Researcher: The target is a bacterial protein annotated as a plasmid pRiA4b Orf3-like domain-containing protein, and the sequence here may be only one domain of it. The binder is a minibinder of 69 residues.
Target sequence: MIVTLKIKLGTYWSCDIELEDSSTLEDVHFAIQRAVDFDNDHLYEFFVSRTERSRDRTVYDDENGKLFDTVIRDIFPLDRDRRLFYLFDYGDSWIFCVSRTRKSPHEAIDGIKYPRVVKETGERPIQYDFEDEDEYDDEQEED
Starting binder: SQEEREELRFEGRELKESNPEYRRALKRIKKEHRRRLKAYGGNISRKDLRRLDEEQMEEVEELTRRFLQ

Modelled complex:
Amino acid sequence: MIVTLKIKLGTYWSCDIELEDSSTLEDVHFAIQRAVDFDNDHLYEFFVSRTERSRDRTVYDDENGKLFDTVIRDIFPLDRDRRLFYLFDYGDSWIFCVSRTRKSPHEAIDGIKYPRVVKETGERPIQYDFEDEDEYDDEQEED
Amino acid sequence: SQEEREELRFEGRELKESNPEYRRALKRIKKEHRRRLKAYGGNISRKDLRRLDEEQMEEVEELTRRFLQ
């Protein structure tokens, strides 16, 4: 069944992604990376908690292997006070909130590829916001 | 500890929003990390990617500690 997830970054960007409810957390990671136009070049994790800062959390990461066998139909619905967060790049700390929309599940439509973005609001963040001069400085400076 | 690491991540995110000097220093760390990634030419193994990410994370944690002094 196809479900719709909403992916939010802060208050300034969001998108809605349709995907199979059998999608793994790794599949969701790939879908988010493509939607936000990041390079998929860092480690990541998901966690379920009250807030982004809450220490009481259930973690799904590379080390515990749960990224690869946890499917979104087994995560949602969450308890009312819990949310799913997606942390990409432990150094730069991009944290997205992932929620299930109220759109009813439906069968995959023939000829449609999933996952797919069906709504986008706001301005996409830039993963590597290096101005021209920073790049020129690297090229012009001696080693 | 894992708790210290998570706290530093939160503090770093706050500093990124409020401190221009921290943002400039962070940008330099990110730029070097991206250069190291590019040196692999798209052939980076998962083991090497993990090592680079862990090294960057440690650099950012140390930067954050300096700004919290």
What does the binding site look like?

Modeller: It is mostly loops, and it is strongly charged. Target Asp39, Asp41, Asp89, Asp92, Asp129 and Glu133 make much of it acidic, while Arg53, Arg55 and Arg57 form a basic patch. Tyr90, Tyr128 and Phe130 add aromatic surface, and a nearby helix contributes Asp62 and Phe68. The starting binder lays three helices over this. Helix 1 spans the basic patch and reaches Asp92, helix 2 runs along Asp92, Tyr128 and Phe130, and helix 3 covers His42, Leu43 and Asp62. All of this is computed: the structures are models, the effects on binding are model predictions, and no laboratory test stands behind either.

Researcher: Start with Leu26Phe. Leu26 is on helix 2 of the binder and only grazes target Asp92. What does the change do to affinity for the target?

Modeller: It is predicted to raise it, so Phe26 joins the running best. The new ring lies against target Gly91 and Asp92. A likely reason is size: the larger aromatic side chain covers a stretch of loop that leucine hardly reaches. Other contacts shift too, with binder Glu6 gaining a salt bridge to target Arg57 and Lys31 losing one to Asp138.

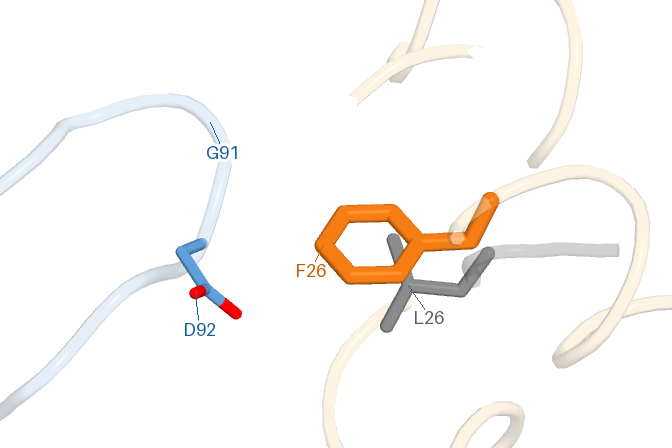
Close-up of Leu26Phe, with the old side chain in gray, the new one in orange and target residues Gly91 and Asp92 in blue. Dashes in these pictures mark polar contacts in a single prediction; the text follows the consensus of the predictions, so the two can differ.

Researcher: Next, Lys27Gln, also on helix 2. In the running best, Lys27 forms a salt bridge with target Asp132. Is the change likely to be harmful to binding?

Modeller: No, it is likely neutral by the prediction, and Lys27 stays. Gln27 gives up the charge pairing and rests against target Phe130 instead. The salt bridge probably contributes little here.

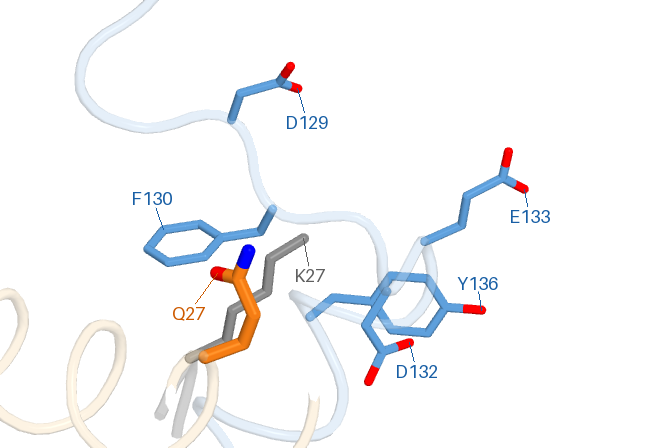
Close-up of Lys27Gln, with target residues Asp129, Phe130, Asp132, Glu133 and Tyr136 drawn.

Researcher: Then Arg23Lys, near the start of helix 2. Arg23 has no lasting contact with the target. Is this variant an upgrade over the running best for binding?

Modeller: No, the model calls it a sideways move, so Arg23 is kept. Lys23 makes no lasting contact either. The change also preserves the positive charge, so a flat result is unsurprising.

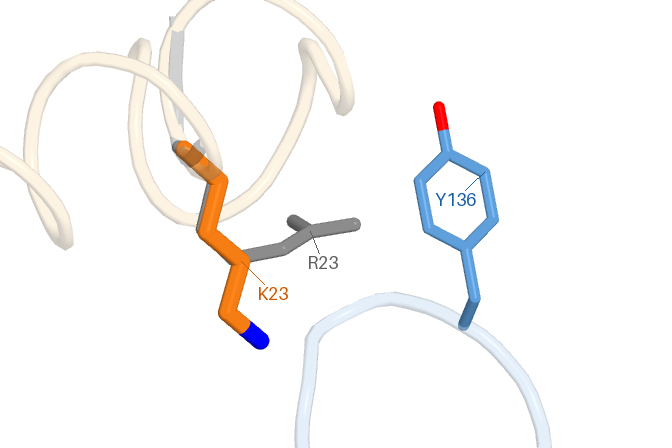
Close-up of Arg23Lys, with target residue Tyr136 drawn.

Researcher: Now Arg34Gly. Arg34, further along helix 2, forms a salt bridge with target Asp39 and lies against Tyr128 and Phe130. What does removing its side chain do to affinity?

Modeller: It is predicted to reduce it by a large margin, and the running best keeps Arg34. Gly34 has no side chain to offer, and nothing replaces the lost contacts. The loss of both the charge pairing and the aromatic contact probably accounts for the drop, though glycine also tends to loosen a helix.

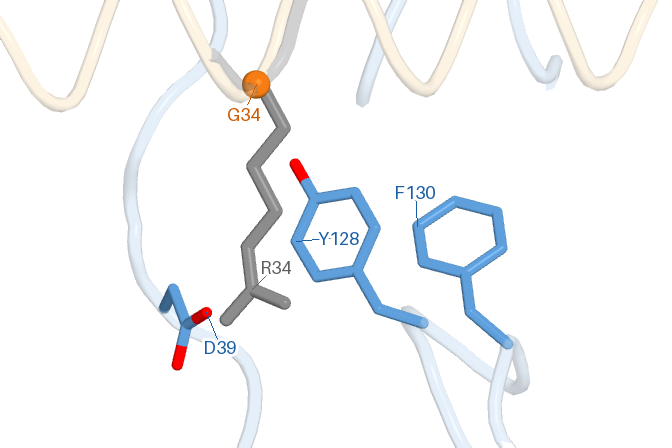
Close-up of Arg34Gly, with target residues Asp39, Tyr128 and Phe130 drawn.

Researcher: Glu3Met moves to the beginning of helix 1, where Glu3 makes only slight contact with target Arg55. Is it likely to be harmful to binding?

Modeller: No, the prediction is neutral, and Glu3 remains. Met3 sits more fully against Arg55, but binder Phe26 loses its contact with target Gly91 in the same model. Those two shifts may offset each other.

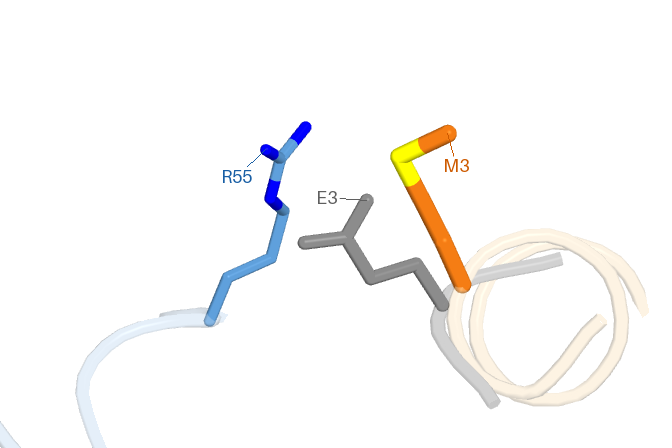
Close-up of Glu3Met, with target residue Arg55 drawn.

Researcher: Back to position 26, with Phe26Tyr. Phe26 currently sits against target Gly91 and Asp92, and tyrosine adds one hydroxyl. Is that an upgrade over the running best for binding?

Modeller: No, it is predicted to be a downgrade, and a large one, so Phe26 stays. Yet Tyr26 keeps both contacts and gains hydrogen bonds to Asp92, to its side chain and its backbone. The contacts do not explain this result. All they show is that extra hydrogen bonds in a model need not come with better predicted binding.

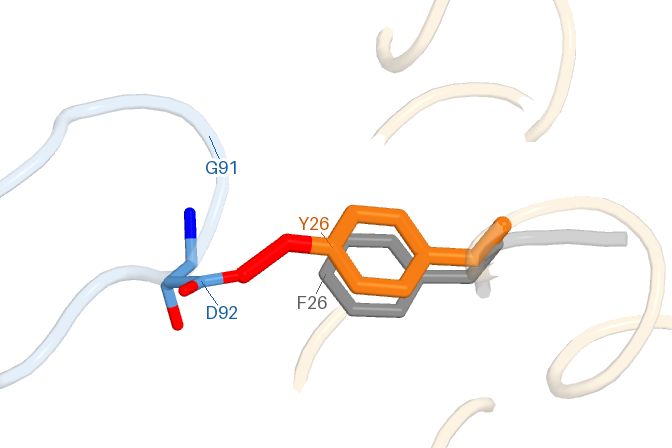
Close-up of Phe26Tyr, with target residues Gly91 and Asp92 drawn.

Researcher: Lys16Glu reverses a charge on helix 1. Lys16 forms a salt bridge with target Asp92 and a hydrogen bond to that residue's backbone. What does the change do to affinity?

Modeller: The model has it falling sharply, so Lys16 is retained. Glu16 holds no lasting contact with the target. Charge is the probable cause, since a negative side chain facing an aspartate would be repelled where lysine is attracted.

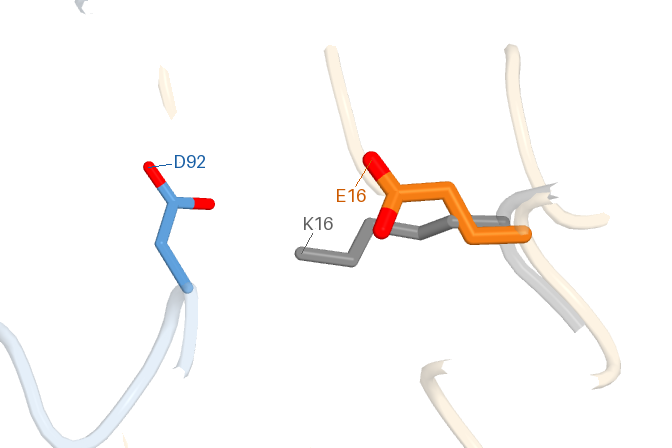
Close-up of Lys16Glu, with target residue Asp92 drawn.

Researcher: Lys27Asn returns to the position where lysine pairs with target Asp132. Is this shorter, uncharged side chain likely to be harmful to binding?

Modeller: No, likely neutral, according to the prediction, and Lys27 stays in place. Asn27 touches target Phe130 and hydrogen-bonds to Glu133. As with glutamine, one modest set of contacts seems to be exchanged for another.

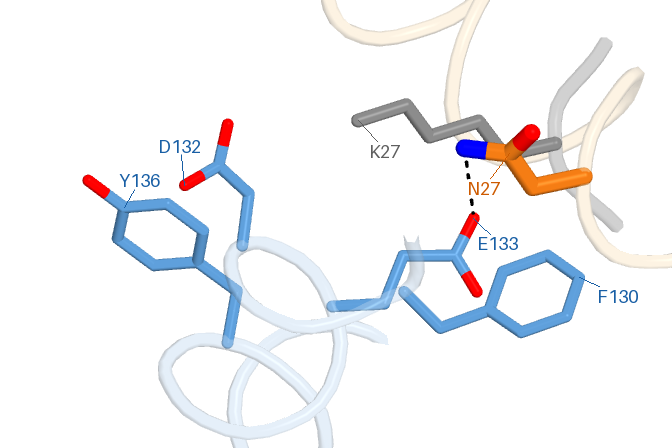
Close-up of Lys27Asn, with target residues Phe130, Asp132, Glu133 and Tyr136 drawn.

Researcher: Now Lys30Met, in the middle of helix 2. Lys30 has a salt bridge with target Asp92, a hydrogen bond to the backbone of Gln127, and contact with Tyr128. Is the variant an upgrade over the running best for binding?

Modeller: No, it is a downgrade in the prediction, again a large one, and Lys30 stays. Met30 still touches Asp92 but loses the rest. Methionine is of similar length but has no charge, so it cannot pair with the aspartate, which is the likeliest reason.

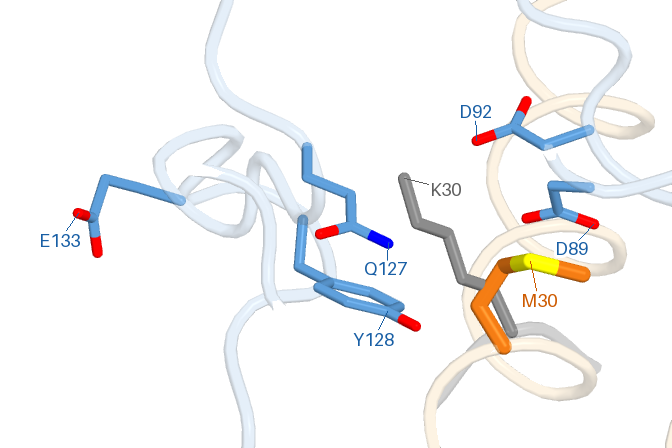
Close-up of Lys30Met, with target residues Asp89, Asp92, Gln127, Tyr128 and Glu133 drawn.

Researcher: Glu6Arg is on helix 1. Glu6 lies against target Arg57 and forms a salt bridge with it, so this change puts arginine beside arginine. What does it do to affinity?

Modeller: It is predicted to raise it, and Arg6 is carried forward. Arg6 still lies along Arg57, now with two positive charges close together, and binder Arg9 loses its contact with target Leu87. Nothing in these contacts accounts for the gain; on charge alone, the opposite would be expected.

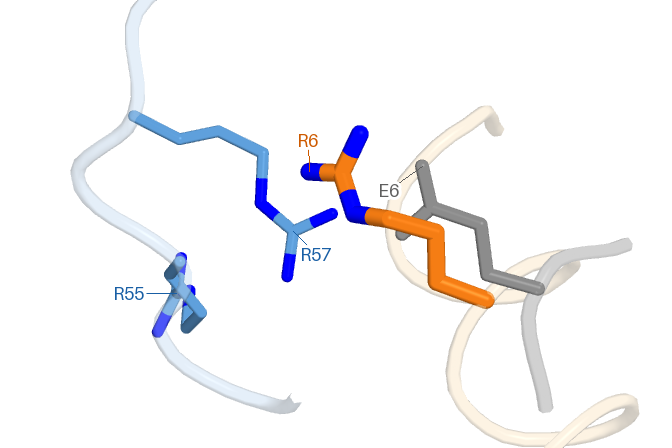
Close-up of Glu6Arg, with target residues Arg55 and Arg57 drawn.

Researcher: Position 30 again, this time Lys30Tyr. Lys30 still holds its salt bridge with target Asp92 and its hydrogen bond to the Gln127 backbone, and it touches Tyr128 and Phe130. Is tyrosine likely to be harmful?

Modeller: Yes, likely harmful in the prediction, though by less than methionine, so Lys30 remains. Tyr30 finds plenty to hold: it touches His42, Asp89, Asp92 and Tyr128, and hydrogen-bonds to Asp89 and to the backbone of Asp92. But the lysine's salt bridge is gone, and so is the one between binder Arg34 and target Asp39. Losing charge pairing probably outweighs the new contacts.

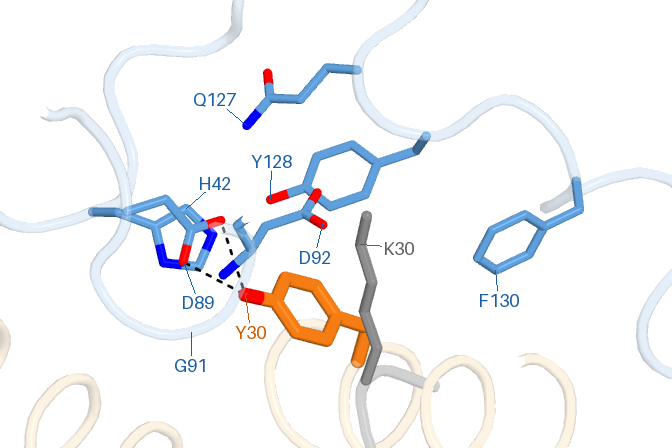
Close-up of Lys30Tyr, with target residues His42, Asp89, Gly91, Asp92, Gln127, Tyr128 and Phe130 drawn.

Researcher: Glu7Arg is next door to the arginine now at position 6. In this model Glu7 is only marginally in contact with target Arg53, although the starting design shows salt bridges to Arg53 and Arg55. Is the change an upgrade over the running best for binding?

Modeller: No, a downgrade is predicted, and Glu7 is kept. Arg7 has no lasting contact with the target. Placing a positive charge near the basic patch is a plausible cause, although Arg6 shows that this rule does not hold at every position.

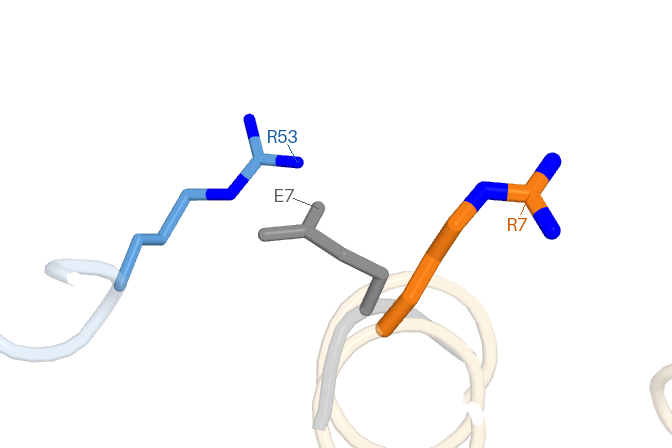
Close-up of Glu7Arg, with target residue Arg53 drawn.

Researcher: Arg46Ala trims helix 3. Arg46 forms a salt bridge with target Asp62 and rests against Phe68. What does losing both do to affinity?

Modeller: The prediction leaves it about where it was, and Arg46 stays. Ala46 does not reach the target. The salt bridge looks dispensable, perhaps because binder Arg50 can also pair with Asp62.

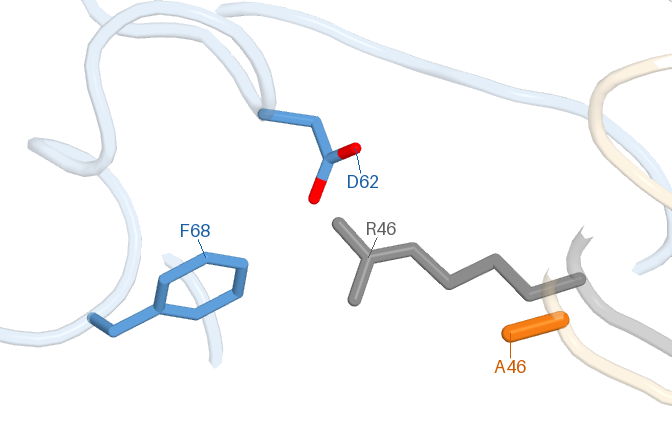
Close-up of Arg46Ala, with target residues Asp62 and Phe68 drawn.

Researcher: Arg35Pro puts a proline into helix 2, at a residue with no lasting target contact. Is it likely to be harmful to binding?

Modeller: No, likely neutral as modelled, and Arg35 is retained. Pro35 does not touch the target either, but its neighbours shift. Lys30 loses its hydrogen bond to the Gln127 backbone and pairs with Asp89, while Gln56 gains a hydrogen bond to Asp89. These gains and losses may balance. Proline usually disturbs helices, so the flat result deserves some caution.

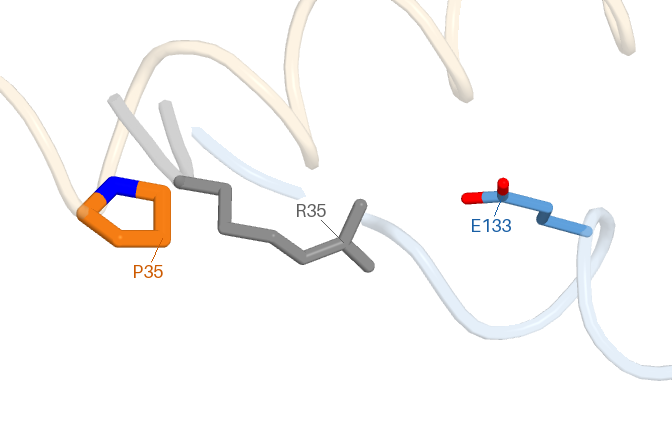
Close-up of Arg35Pro, with target residue Glu133 drawn.

Researcher: Arg13Gln, on helix 1, removes a charge that pairs with target Glu52. Arg13 also touches Ser93. Is the variant an upgrade over the running best for binding?

Modeller: No, it comes out as a predicted sideways move, so Arg13 stays. Gln13 keeps the contact with Ser93 and hydrogen-bonds to the backbone of Asp92. That new bond may make up for the lost salt bridge.

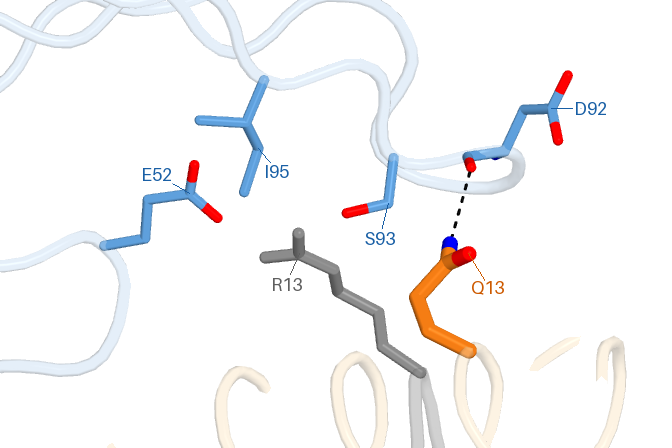
Close-up of Arg13Gln, with target residues Glu52, Asp92, Ser93 and Ile95 drawn.

Researcher: On helix 3, Gln56Lys. Gln56 makes only light contact with target His42, Asp89 and Gly91. What does a lysine there do to affinity?

Modeller: It is predicted to raise it, and Lys56 enters the running best. Lys56 forms salt bridges with both Asp89 and Asp92 and lies against Gly91. Binder Lys16 loses its own salt bridge with Asp92 in this model. A positive charge between two aspartates is the natural explanation.

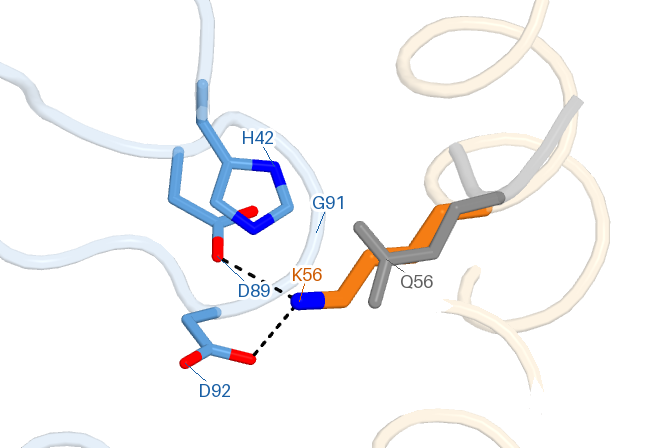
Close-up of Gln56Lys, with target residues His42, Asp89, Gly91 and Asp92 drawn.

Researcher: Lys27Tyr tests an aromatic at position 27, where lysine now has only faint contact with target Asp129 and Phe130. Is it likely to be harmful to binding?

Modeller: No, likely neutral, the model suggests, and Lys27 stays. Tyr27 gains a hydrogen bond to Asp129, but that apparently adds little.

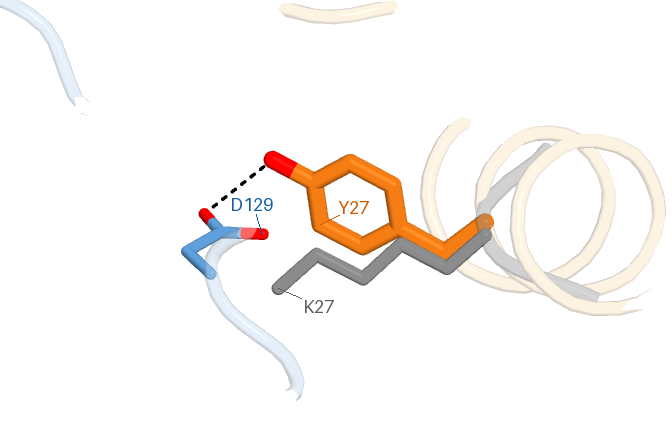
Close-up of Lys27Tyr, with target residue Asp129 drawn.

Researcher: And Lys27Ile, with the same faint lysine contacts as the starting point? Is it an upgrade over the running best for binding?

Modeller: No, another sideways move is predicted, and Lys27 is kept. Ile27 has just a weak touch on Phe130. With so little contact before or after, there is little to gain or lose.

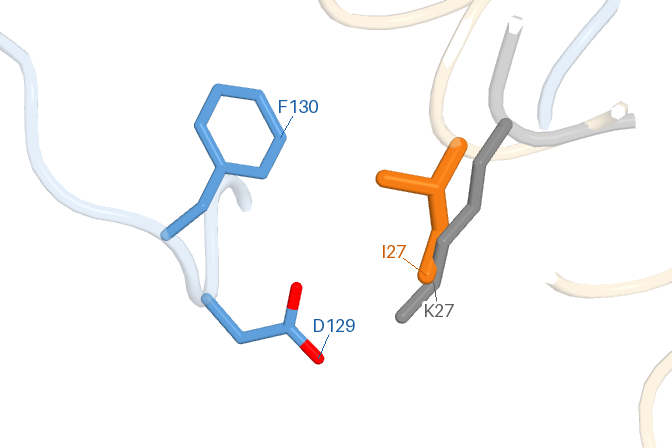
Close-up of Lys27Ile, with target residues Asp129 and Phe130 drawn.

Researcher: Which design is the overall best, then?

Modeller: The one carrying Leu26Phe, Glu6Arg and Gln56Lys together. It is predicted to bind far better than the starting design, and its modelled interface is confident. Whether it binds in reality is unknown.
Final binder: SQEERRELRFEGRELKESNPEYRRAFKRIKKEHRRRLKAYGGNISRKDLRRLDEEKMEEVEELTRRFLQ

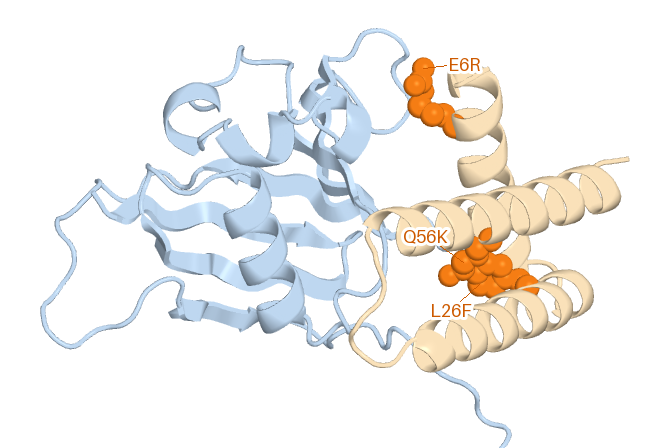
The whole final complex, with the target in pale blue, the binder in pale orange and the side chains that differ from the start as orange spheres.

Researcher: What does this target want from a binder?

Modeller: Above all, the predictions favor positive side chains facing its acidic loops. Lys30 is the clearest case, since both methionine and tyrosine lose ground there. Lys16 should not become acidic, and Lys56 does better than glutamine beside Asp89 and Asp92. Arg34 needs a side chain that can reach Asp39 and Tyr128; only glycine is tried there, so other replacements remain open.

Position 26 favors phenylalanine over both leucine and tyrosine, which points to a large, purely nonpolar ring against Gly91 and Asp92, though the tyrosine result lacks a clear explanation. Near the basic patch, Glu7 is better left acidic. Arg6 is favored as well, for reasons the contacts do not reveal, so it is a poor basis for a general rule.

Elsewhere there is freedom. Position 27 accepts glutamine, asparagine, tyrosine and isoleucine with little predicted effect, and the single changes tried at positions 3, 13, 23, 35 and 46 are also close to neutral. What to avoid is removing or reversing charge where helices 1 and 2 meet Asp39 and Asp92, and counting a new hydrogen bond as a gain in itself.